The target is EthD protein from Actinomycetes.

Target sequence: MYQLTAVYAHPADPESFVAHYRDTHAKIAAQLPGAAFYDWHVCETLDGSTPPFFLAAVIGWESKDVAIASLGSDVGQRAVADLANFADAGCEMQFGEVTVEVPRP

Starting minibinder: GESEEEEEARLAAEFTEEEKEIILIAILEMARFLARGGGKNRPEGERQYSELRERVRRIGSPALRFFLRRFGFFFLERVYSPEEVQELVRED

A model of the two together, with the target as the first chain:
């Protein structure tokens, strides 16, 4: 299992960011070929302080080969291109091999 | 005929491990560029794109160049005018 982890910085307009992410970006990314899972969440703290990142997402594939084919597809190109439409505060992304301790339901 | 998705999977399976890593790095750097407001910060975006092209050129293979040409043109068109894209790729 091979995973992309993405974290997004705090945007100037959080409601606009989430609306675009939910209604456009996530709909594109959910169509990524070969994706075994894709989840995202708006970050929070327990004390009401500002969390280090605003939104985090993970996408996994069976292998590095599947991830490359997925991200290089027309859907993958559209997903990455869409970042310019909402992620102006920036994001950090990293790939990694997944060690599964508890399988997803 | 082979669908576009089947073709991409076949091409990806032909890359060496080093080429696969470079492809993934290129995808990450382009994504970071776009997320940093690449079209709004054109001098920084042009520098990052130039660094990516140089890195790929040093290690590149025909298959890797084919892949990144398709990927790179799509992203360039989000940042630059058609005339600017023609200028940037004329050296290739």
């Amino acid at each position: 299992m091979y995973q992309l982890t993405a974290v997004y910085a705090h945007p100037a307009d959080p409601e606009s960011f989430v609306a675009h992410y939910r209604d456009t970006h996530a709909k594109i990314a959910a169509q990524l070929p070969g994706a075994a899972f894709y989840d995202w969440h708006v970050c929070e703290t327990l004390d009401g302080s500002t969390p280090p990142f605003f939104l985090a997402a993970v996408i996994g594939w069976e292998s590095k080969d599947v991830a490359i084919a997925s991200l290089g597809s027309d859907v993958g190109q559209r997903a990455v291109a869409d970042l310019a439409n909402f992620a102006d505060a920036g994001c950090e992304m990293q790939f990694g091999e997944v060690t599964v301790e508890v399988p997803r339901p | 005929g082979e669908s576009e998705e089947e073709e991409e999977a076949r091409l990806a399976a032909e890359f060496t491990e080093e080429e696969k890593e470079i492809i993934l790095i290129a995808i990450l750097e382009m994504a970071r560029f776009l997320a940093r407001g690449g079209g709004k910060n054109r001098p920084e975006g042009e520098r990052q794109y130039s660094e990516l092209r140089e890195r790929v050129r040093r290690i590149g293979s025909p298959a890797l160049r084919f892949f990144l040409r398709r990927f790179g043109f799509f992203f360039l068109e989000r940042v630059y005018s058609p005339e600017e894209v023609q200028e940037l790729v004329r050296e290739d």

All structures and binding outcomes here are computed predictions, not measurements.

Problem: Binder A9, in helix 1, only grazes target A69. What does the substitution A9L do?

Solution: Computed binding goes up, and this mutant becomes the incumbent, the best design so far. L9 rests against target D65 and V66, probably because leucine spans a gap that alanine leaves open. Elsewhere, binder A12 meets target D65, and binder E4 gains a hydrogen bond to the target's D74 backbone.

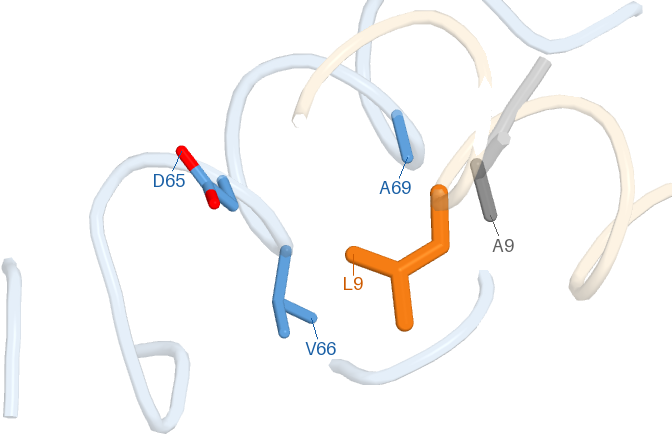
A9L beside target D65, V66 and A69, with the old side chain gray, the new one orange and target residues blue. Here and below, any dashes link polar atoms that lie close in one sampled model; the text follows the consensus of the predictions, so the two can differ.

Problem: Binder A12 sits against target D65 and I68, while R36, in helix 2, skims the target loop at A87, D88 and G90. How does A12V+R36L fare?

Solution: Computed binding rises, and both substitutions are kept. V12 adds target A69 to its neighbours and L36 settles onto target G90, although binder E4 loses its hydrogen bond. Closer nonpolar contact at either site could account for the gain.

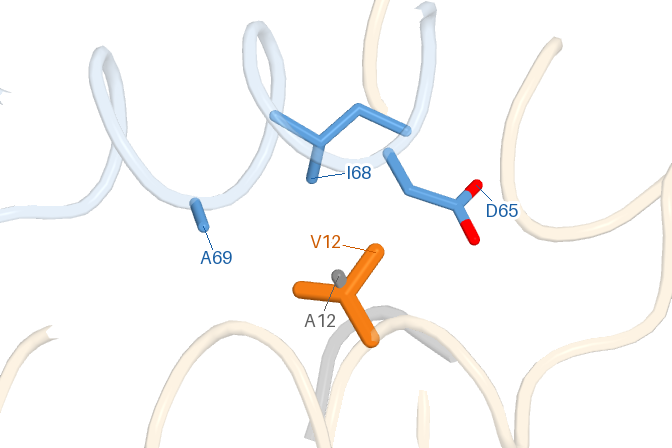
A12V with target D65, I68 and A69.

Problem: Binder E21 forms a salt bridge with target K64, L28 lies on the target strand at M93 and F95, F66 meets target I68, and R78 has no stable partner. What follows from E21A+L28W+F66Q+R78Y?

Solution: Computed binding goes down, so the incumbent stays. W28 contacts target M93 and hydrogen-bonds to its backbone, but leaves F95. A21 and Q66 hold nothing, and Y78 only brushes target A81. The lost salt bridge and nonpolar contacts may together outweigh the new bond.

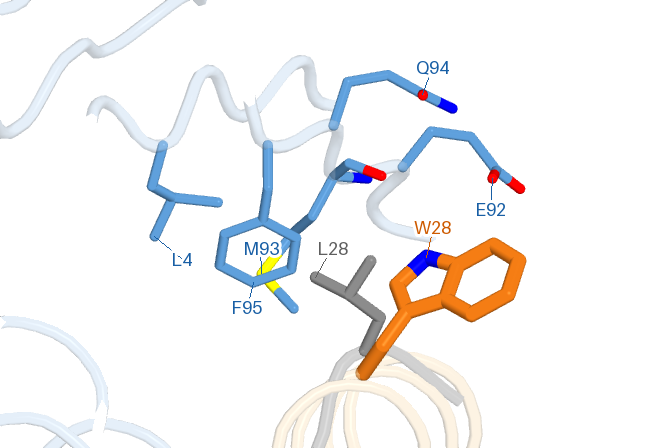
L28W near target E92, M93, Q94 and F95.

Problem: Binder L9 touches target D65 and V66, and L24 nestles among target Y2, K64, I68 and F95. What is the effect of L9V+L24G?

Solution: Computed binding drops sharply, and the mutant is discarded. It cannot be placed reliably on the target, so its contacts are unknown. Glycine probably empties a largely hydrophobic pocket and loosens helix 2, though valine's shorter reach may also contribute.

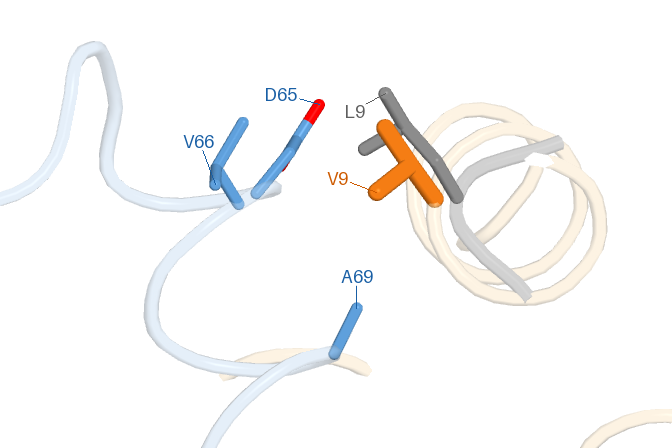
L9V with target D65, V66 and A69.

Problem: Binder R55, in helix 3, makes no lasting contact with the target. How does R55K compare?

Solution: Computed binding is essentially unchanged, and the incumbent keeps R55. Lysine also stays clear of the target and preserves the positive charge, which likely explains the indifference.

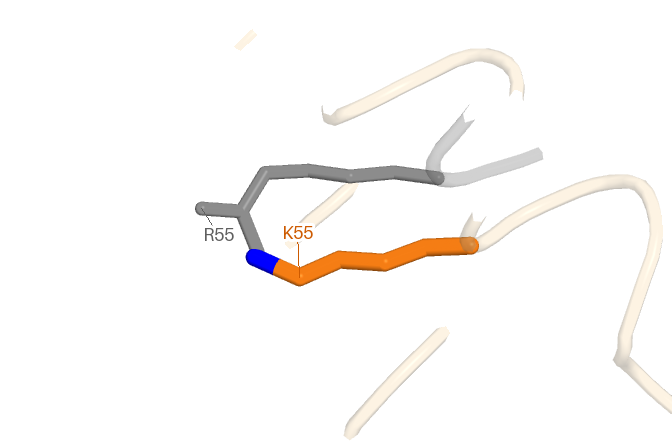
R55K, with no target residue close enough to draw.

Problem: Binder L28 contacts target M93 and F95, A31 meets target M93, A35 lies against target G90 and C91, and F74 touches target A81. What comes of L28G+A31F+A35W+F74I?

Solution: This mutant is set aside because computed binding goes down. F31 reaches target V80, L83 and M93, and W35 reaches target L83, A84 and G90, but G28 and I74 make only faint contact. Binder L34 and L36 lose their hold on target V80 and G90, respectively, suggesting that the large rings may crowd helix 2 out of position.

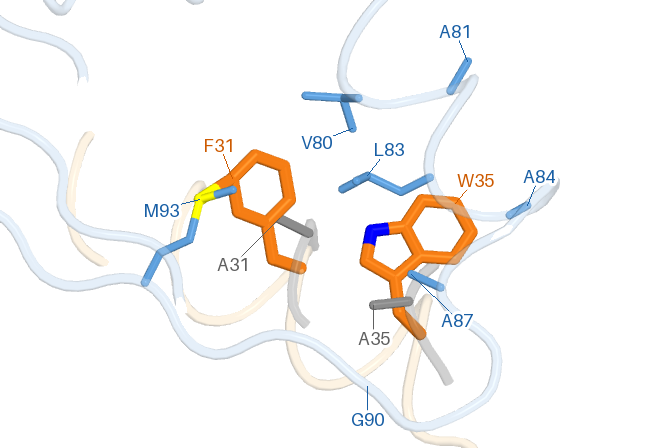
A35W and A31F near target V80, L83, A84, G90 and M93.

Problem: Binder L28 and A31 share target M93, with L28 also on F95. Binder L34 covers target V80 and A84, and R70 meets target G72 and Q77. Where does L28R+A31S+L34E+R70P lead?

Solution: Computed binding holds about level, and the incumbent remains. R28 and S31 retain target M93, E34 retains V80, and P70 retains Q77. Binder E21 loses its salt bridge, while L9, I23 and M30 pick up target A69, I68 and V80, respectively. Gains and losses may roughly cancel.

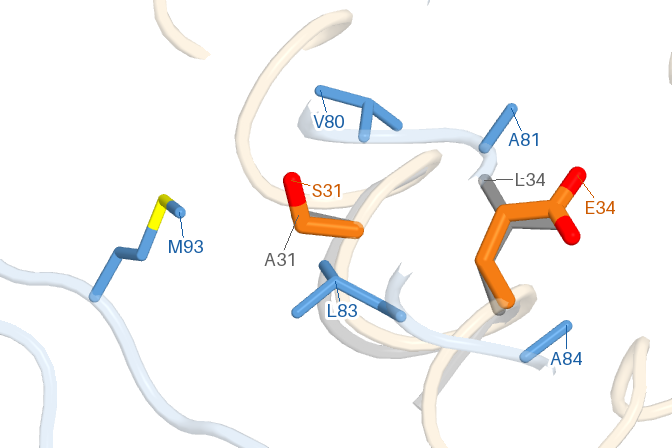
L34E and A31S near target V80, A84 and M93.

Problem: Binder E5 touches target P33, and V12 fits against target D65, I68 and A69. Binder K20 lies along target I68 and forms a salt bridge with D65, while F74 meets target A81. What happens with E5M+V12L+K20N+F74D?

Solution: Computed binding falls steeply, leaving no dependable model of the complex, and nothing is kept. Asparagine cannot reproduce lysine's charge pairing, and leucine may be too large for position 12, but the substitutions cannot be judged separately.

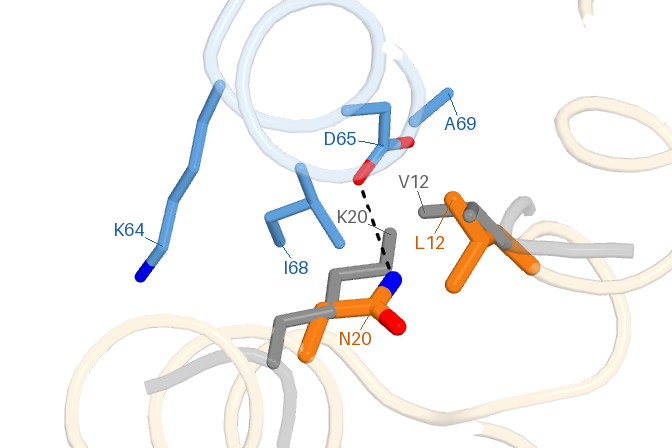
V12L and K20N with target K64, D65, I68 and A69.

Problem: Binder E8 touches target A69, M30 grazes target V80, F33 has no steady partner, and F71 lies across target G72, Q77 and V80. What does E8L+M30Q+F33H+F71G bring?

Solution: Up goes computed binding, and the whole set carries forward. L8 contacts target A69 and S73, while binder E4 settles against target S73 and D74 and regains its backbone hydrogen bond. Q30 and G71 make only light contact, and H33 none. Better seating of helix 1 may outweigh losing the phenylalanine contacts and, elsewhere, binder E21's salt bridge.

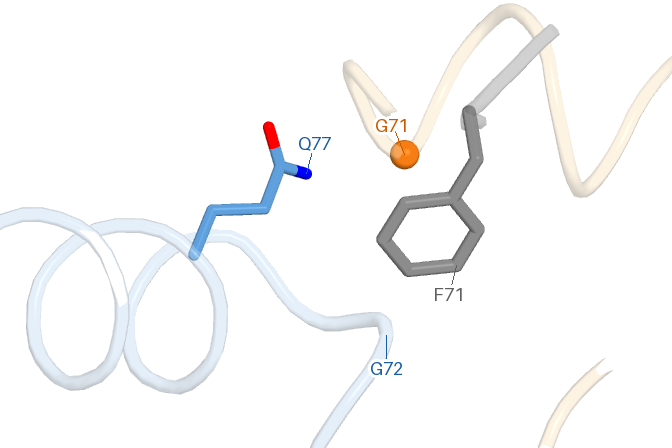
F71G near target G72 and Q77, with the old binder laid onto the new pose.

Problem: Binder I23, in helix 2, leans on target I68. How does I23N perform?

Solution: Computed binding goes down a long way, so I23 stays. N23 still touches target I68, so the contacts alone do not explain the drop. A polar amide may be costly to bury against this hydrophobic side chain, or may support the binder's own fold less well.

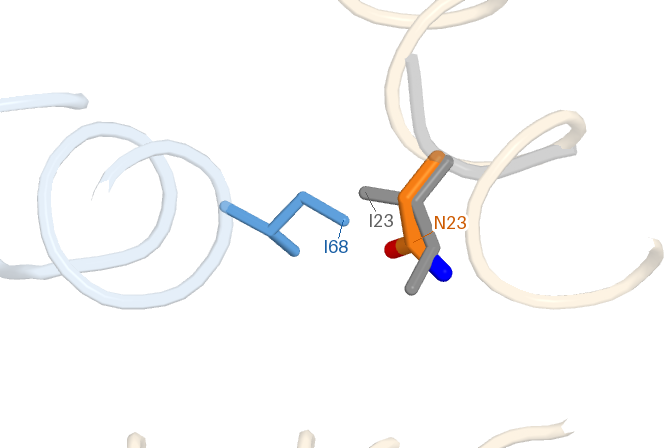
I23N beside target I68.

Problem: Binder L24 sits among target Y2, K64, I68 and F95, and R32 forms a salt bridge with target E92. What is the result of L24M+R32Y?

Solution: The incumbent survives, as computed binding goes down. M24 keeps only target I68 and F95. Y32 rests on target E92 and hydrogen-bonds to the M93 backbone, but cannot pair charges. A less complete pocket fit, the missing salt bridge, or both could be responsible.

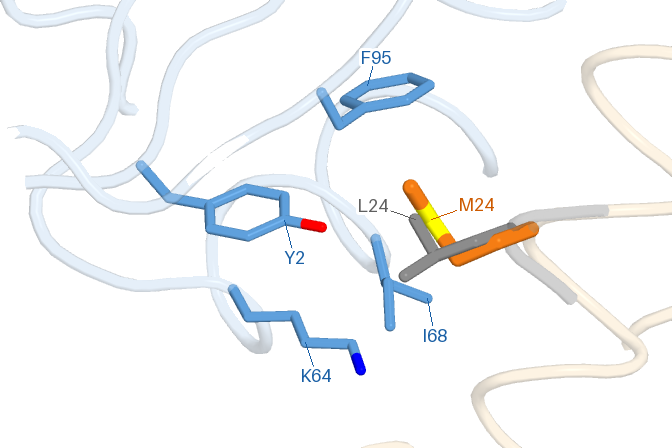
L24M with target Y2, K64, I68 and F95.

Problem: Binder L28 rests on target M93 and F95, and R78 has no regular contact. What does L28Q+R78N do?

Solution: Computed binding goes up, making this the incumbent. Q28 hydrogen-bonds to the target's M93 backbone, while N78 stays unengaged. Binder R32 gains close contact with target E92, and A35 with target A87. A slim amide may suit this exposed strand backbone, though R78N could contribute indirectly, and the same bond did not rescue the mutant carrying W28.

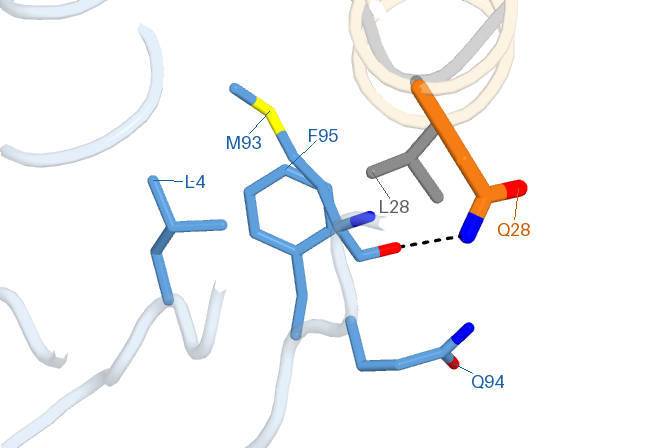
L28Q near target M93, Q94 and F95.

Problem: In this incumbent, binder F74, in helix 5, has no persistent target contact. What changes with F74A?

Solution: Computed binding declines, and F74 is retained. A74 actually gains contact with target Q77, so the contacts offer no explanation. The ring may help hold the binder's helices in place.

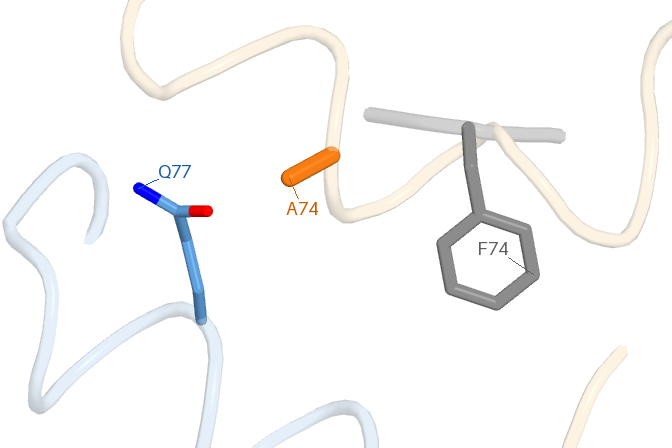
F74A near target Q77, with the old binder laid onto the new pose.

Problem: Binder Q28 hydrogen-bonds to the target's M93 backbone, L34 contacts target V80 and A84, L36 covers target A89 and G90, and G71 skims target G72 and Q77. How does Q28E+L34V+L36Q+G71L compare?

Solution: Down goes computed binding, and the mutant is dropped. E28 loses the hydrogen bond and puts a negative charge near target E92. V34 adds target A81 and L83, but Q36 and L71 touch the target only lightly. Charge repulsion and a looser hold on the loop are plausible causes.

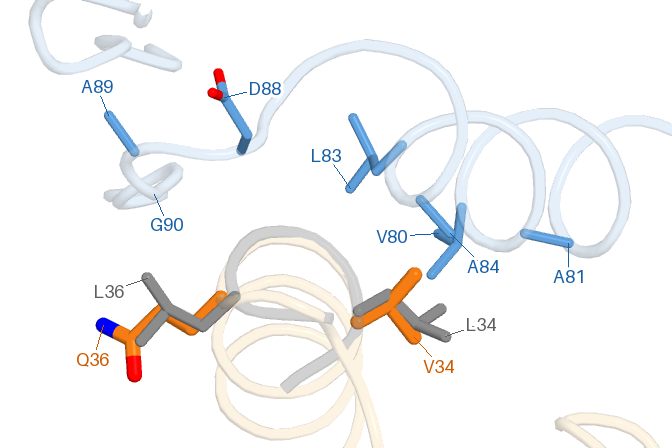
L34V and L36Q near target V80, A84, A89 and G90.

Problem: Binder E5 lies against target P33, and L76 has no stable target contact. What follows from E5Q+L76F?

Solution: Computed binding goes down, and neither substitution is adopted. Yet Q5 keeps target P33, adds A69 and S70, and hydrogen-bonds to the V66 and S70 backbones. F76 stays off the target. These contacts do not account for the loss; the larger ring might disturb the binder's fold.

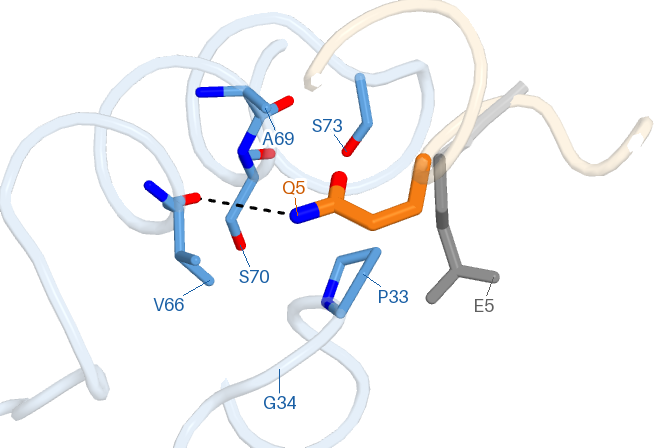
E5Q with target P33, V66, A69 and S70.

Problem: Binder L8 contacts target A69 and S73. What is the effect of L8V?

Solution: Leucine stays, since computed binding falls. V8 reaches only target A69, and binder E4 loses its contacts with target S73 and D74, including the hydrogen bond. Leucine's length probably helps seat this end of helix 1.

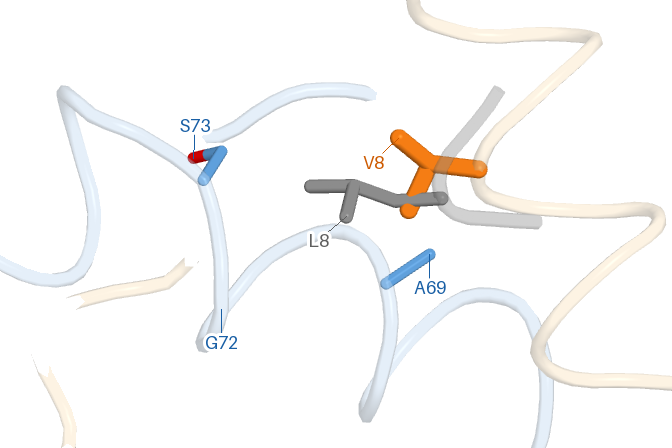
L8V near target A69, G72 and S73.

Problem: Binder E5 touches target P33, Q30 brushes target V80, L36 lies on target A89 and G90, and G71 grazes target G72 and Q77. How does E5R+Q30M+L36R+G71F fare?

Solution: Computed binding goes down, leaving the incumbent in place. M30 and F71 both rest against target V80, and F71 also meets target L71, G72 and Q77. However, R5 and R36 merely skim their target loops. Looser contact there may outweigh the added nonpolar surface.

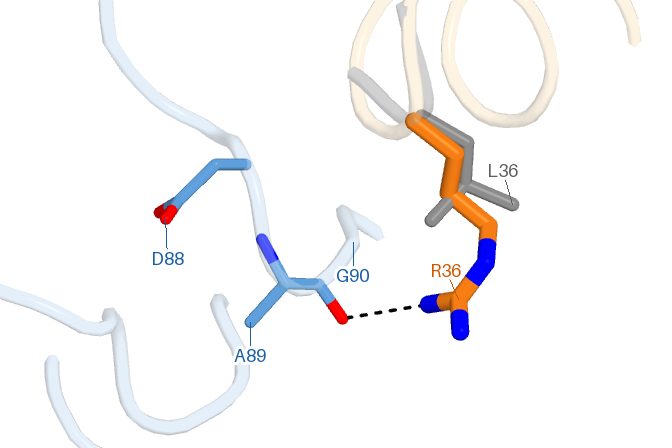
L36R beside target D88, A89 and G90.

The best design overall is the mutant that introduced L28Q+R78N. It carries E8L+A9L+A12V+L28Q+M30Q+F33H+R36L+F71G+R78N, and its computed binding is far above that of the start, with a confidently modelled interface.

Final sequence: GESEEEELLRLVAEFTEEEKEIILIAIQEQARHLALGGGKNRPEGERQYSELRERVRRIGSPALRFFLRRGGFFFLENVYSPEEVQELVRED

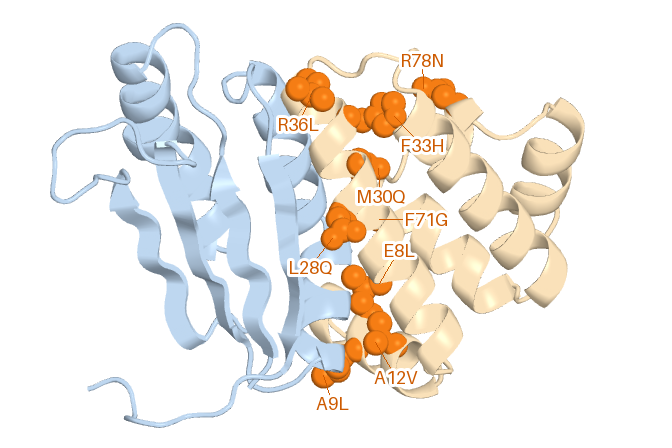
The final complex, with the target pale blue, the binder pale orange and side chains that differ from the start as orange spheres.

Against this target, the predictions favor nonpolar side chains from binder helices 1 and 2 along the target surface from D65 to S73. Single substitutions support leucine at binder positions 8 and 9 and isoleucine at 23, against target I68. Combined substitutions suggest valine at 12, leucine at 24 among target Y2, I68 and F95, small residues at 31 and 35, and leucine at 36 on target A89 and G90.

Polar contacts complete the modelled interface. Binder E17, K20 and R32 pair with target K64, D65 and E92, respectively, while binder E4 and Q28 hydrogen-bond to the target backbone at D74 and M93.

The predictions argue against shortening L8, making position 23 polar, or trimming F74 despite its lack of target contact. More tentatively, they disfavor glycine at 24, a negative charge at 28 and large rings at 31 and 35. Added contacts alone do not ensure higher computed binding.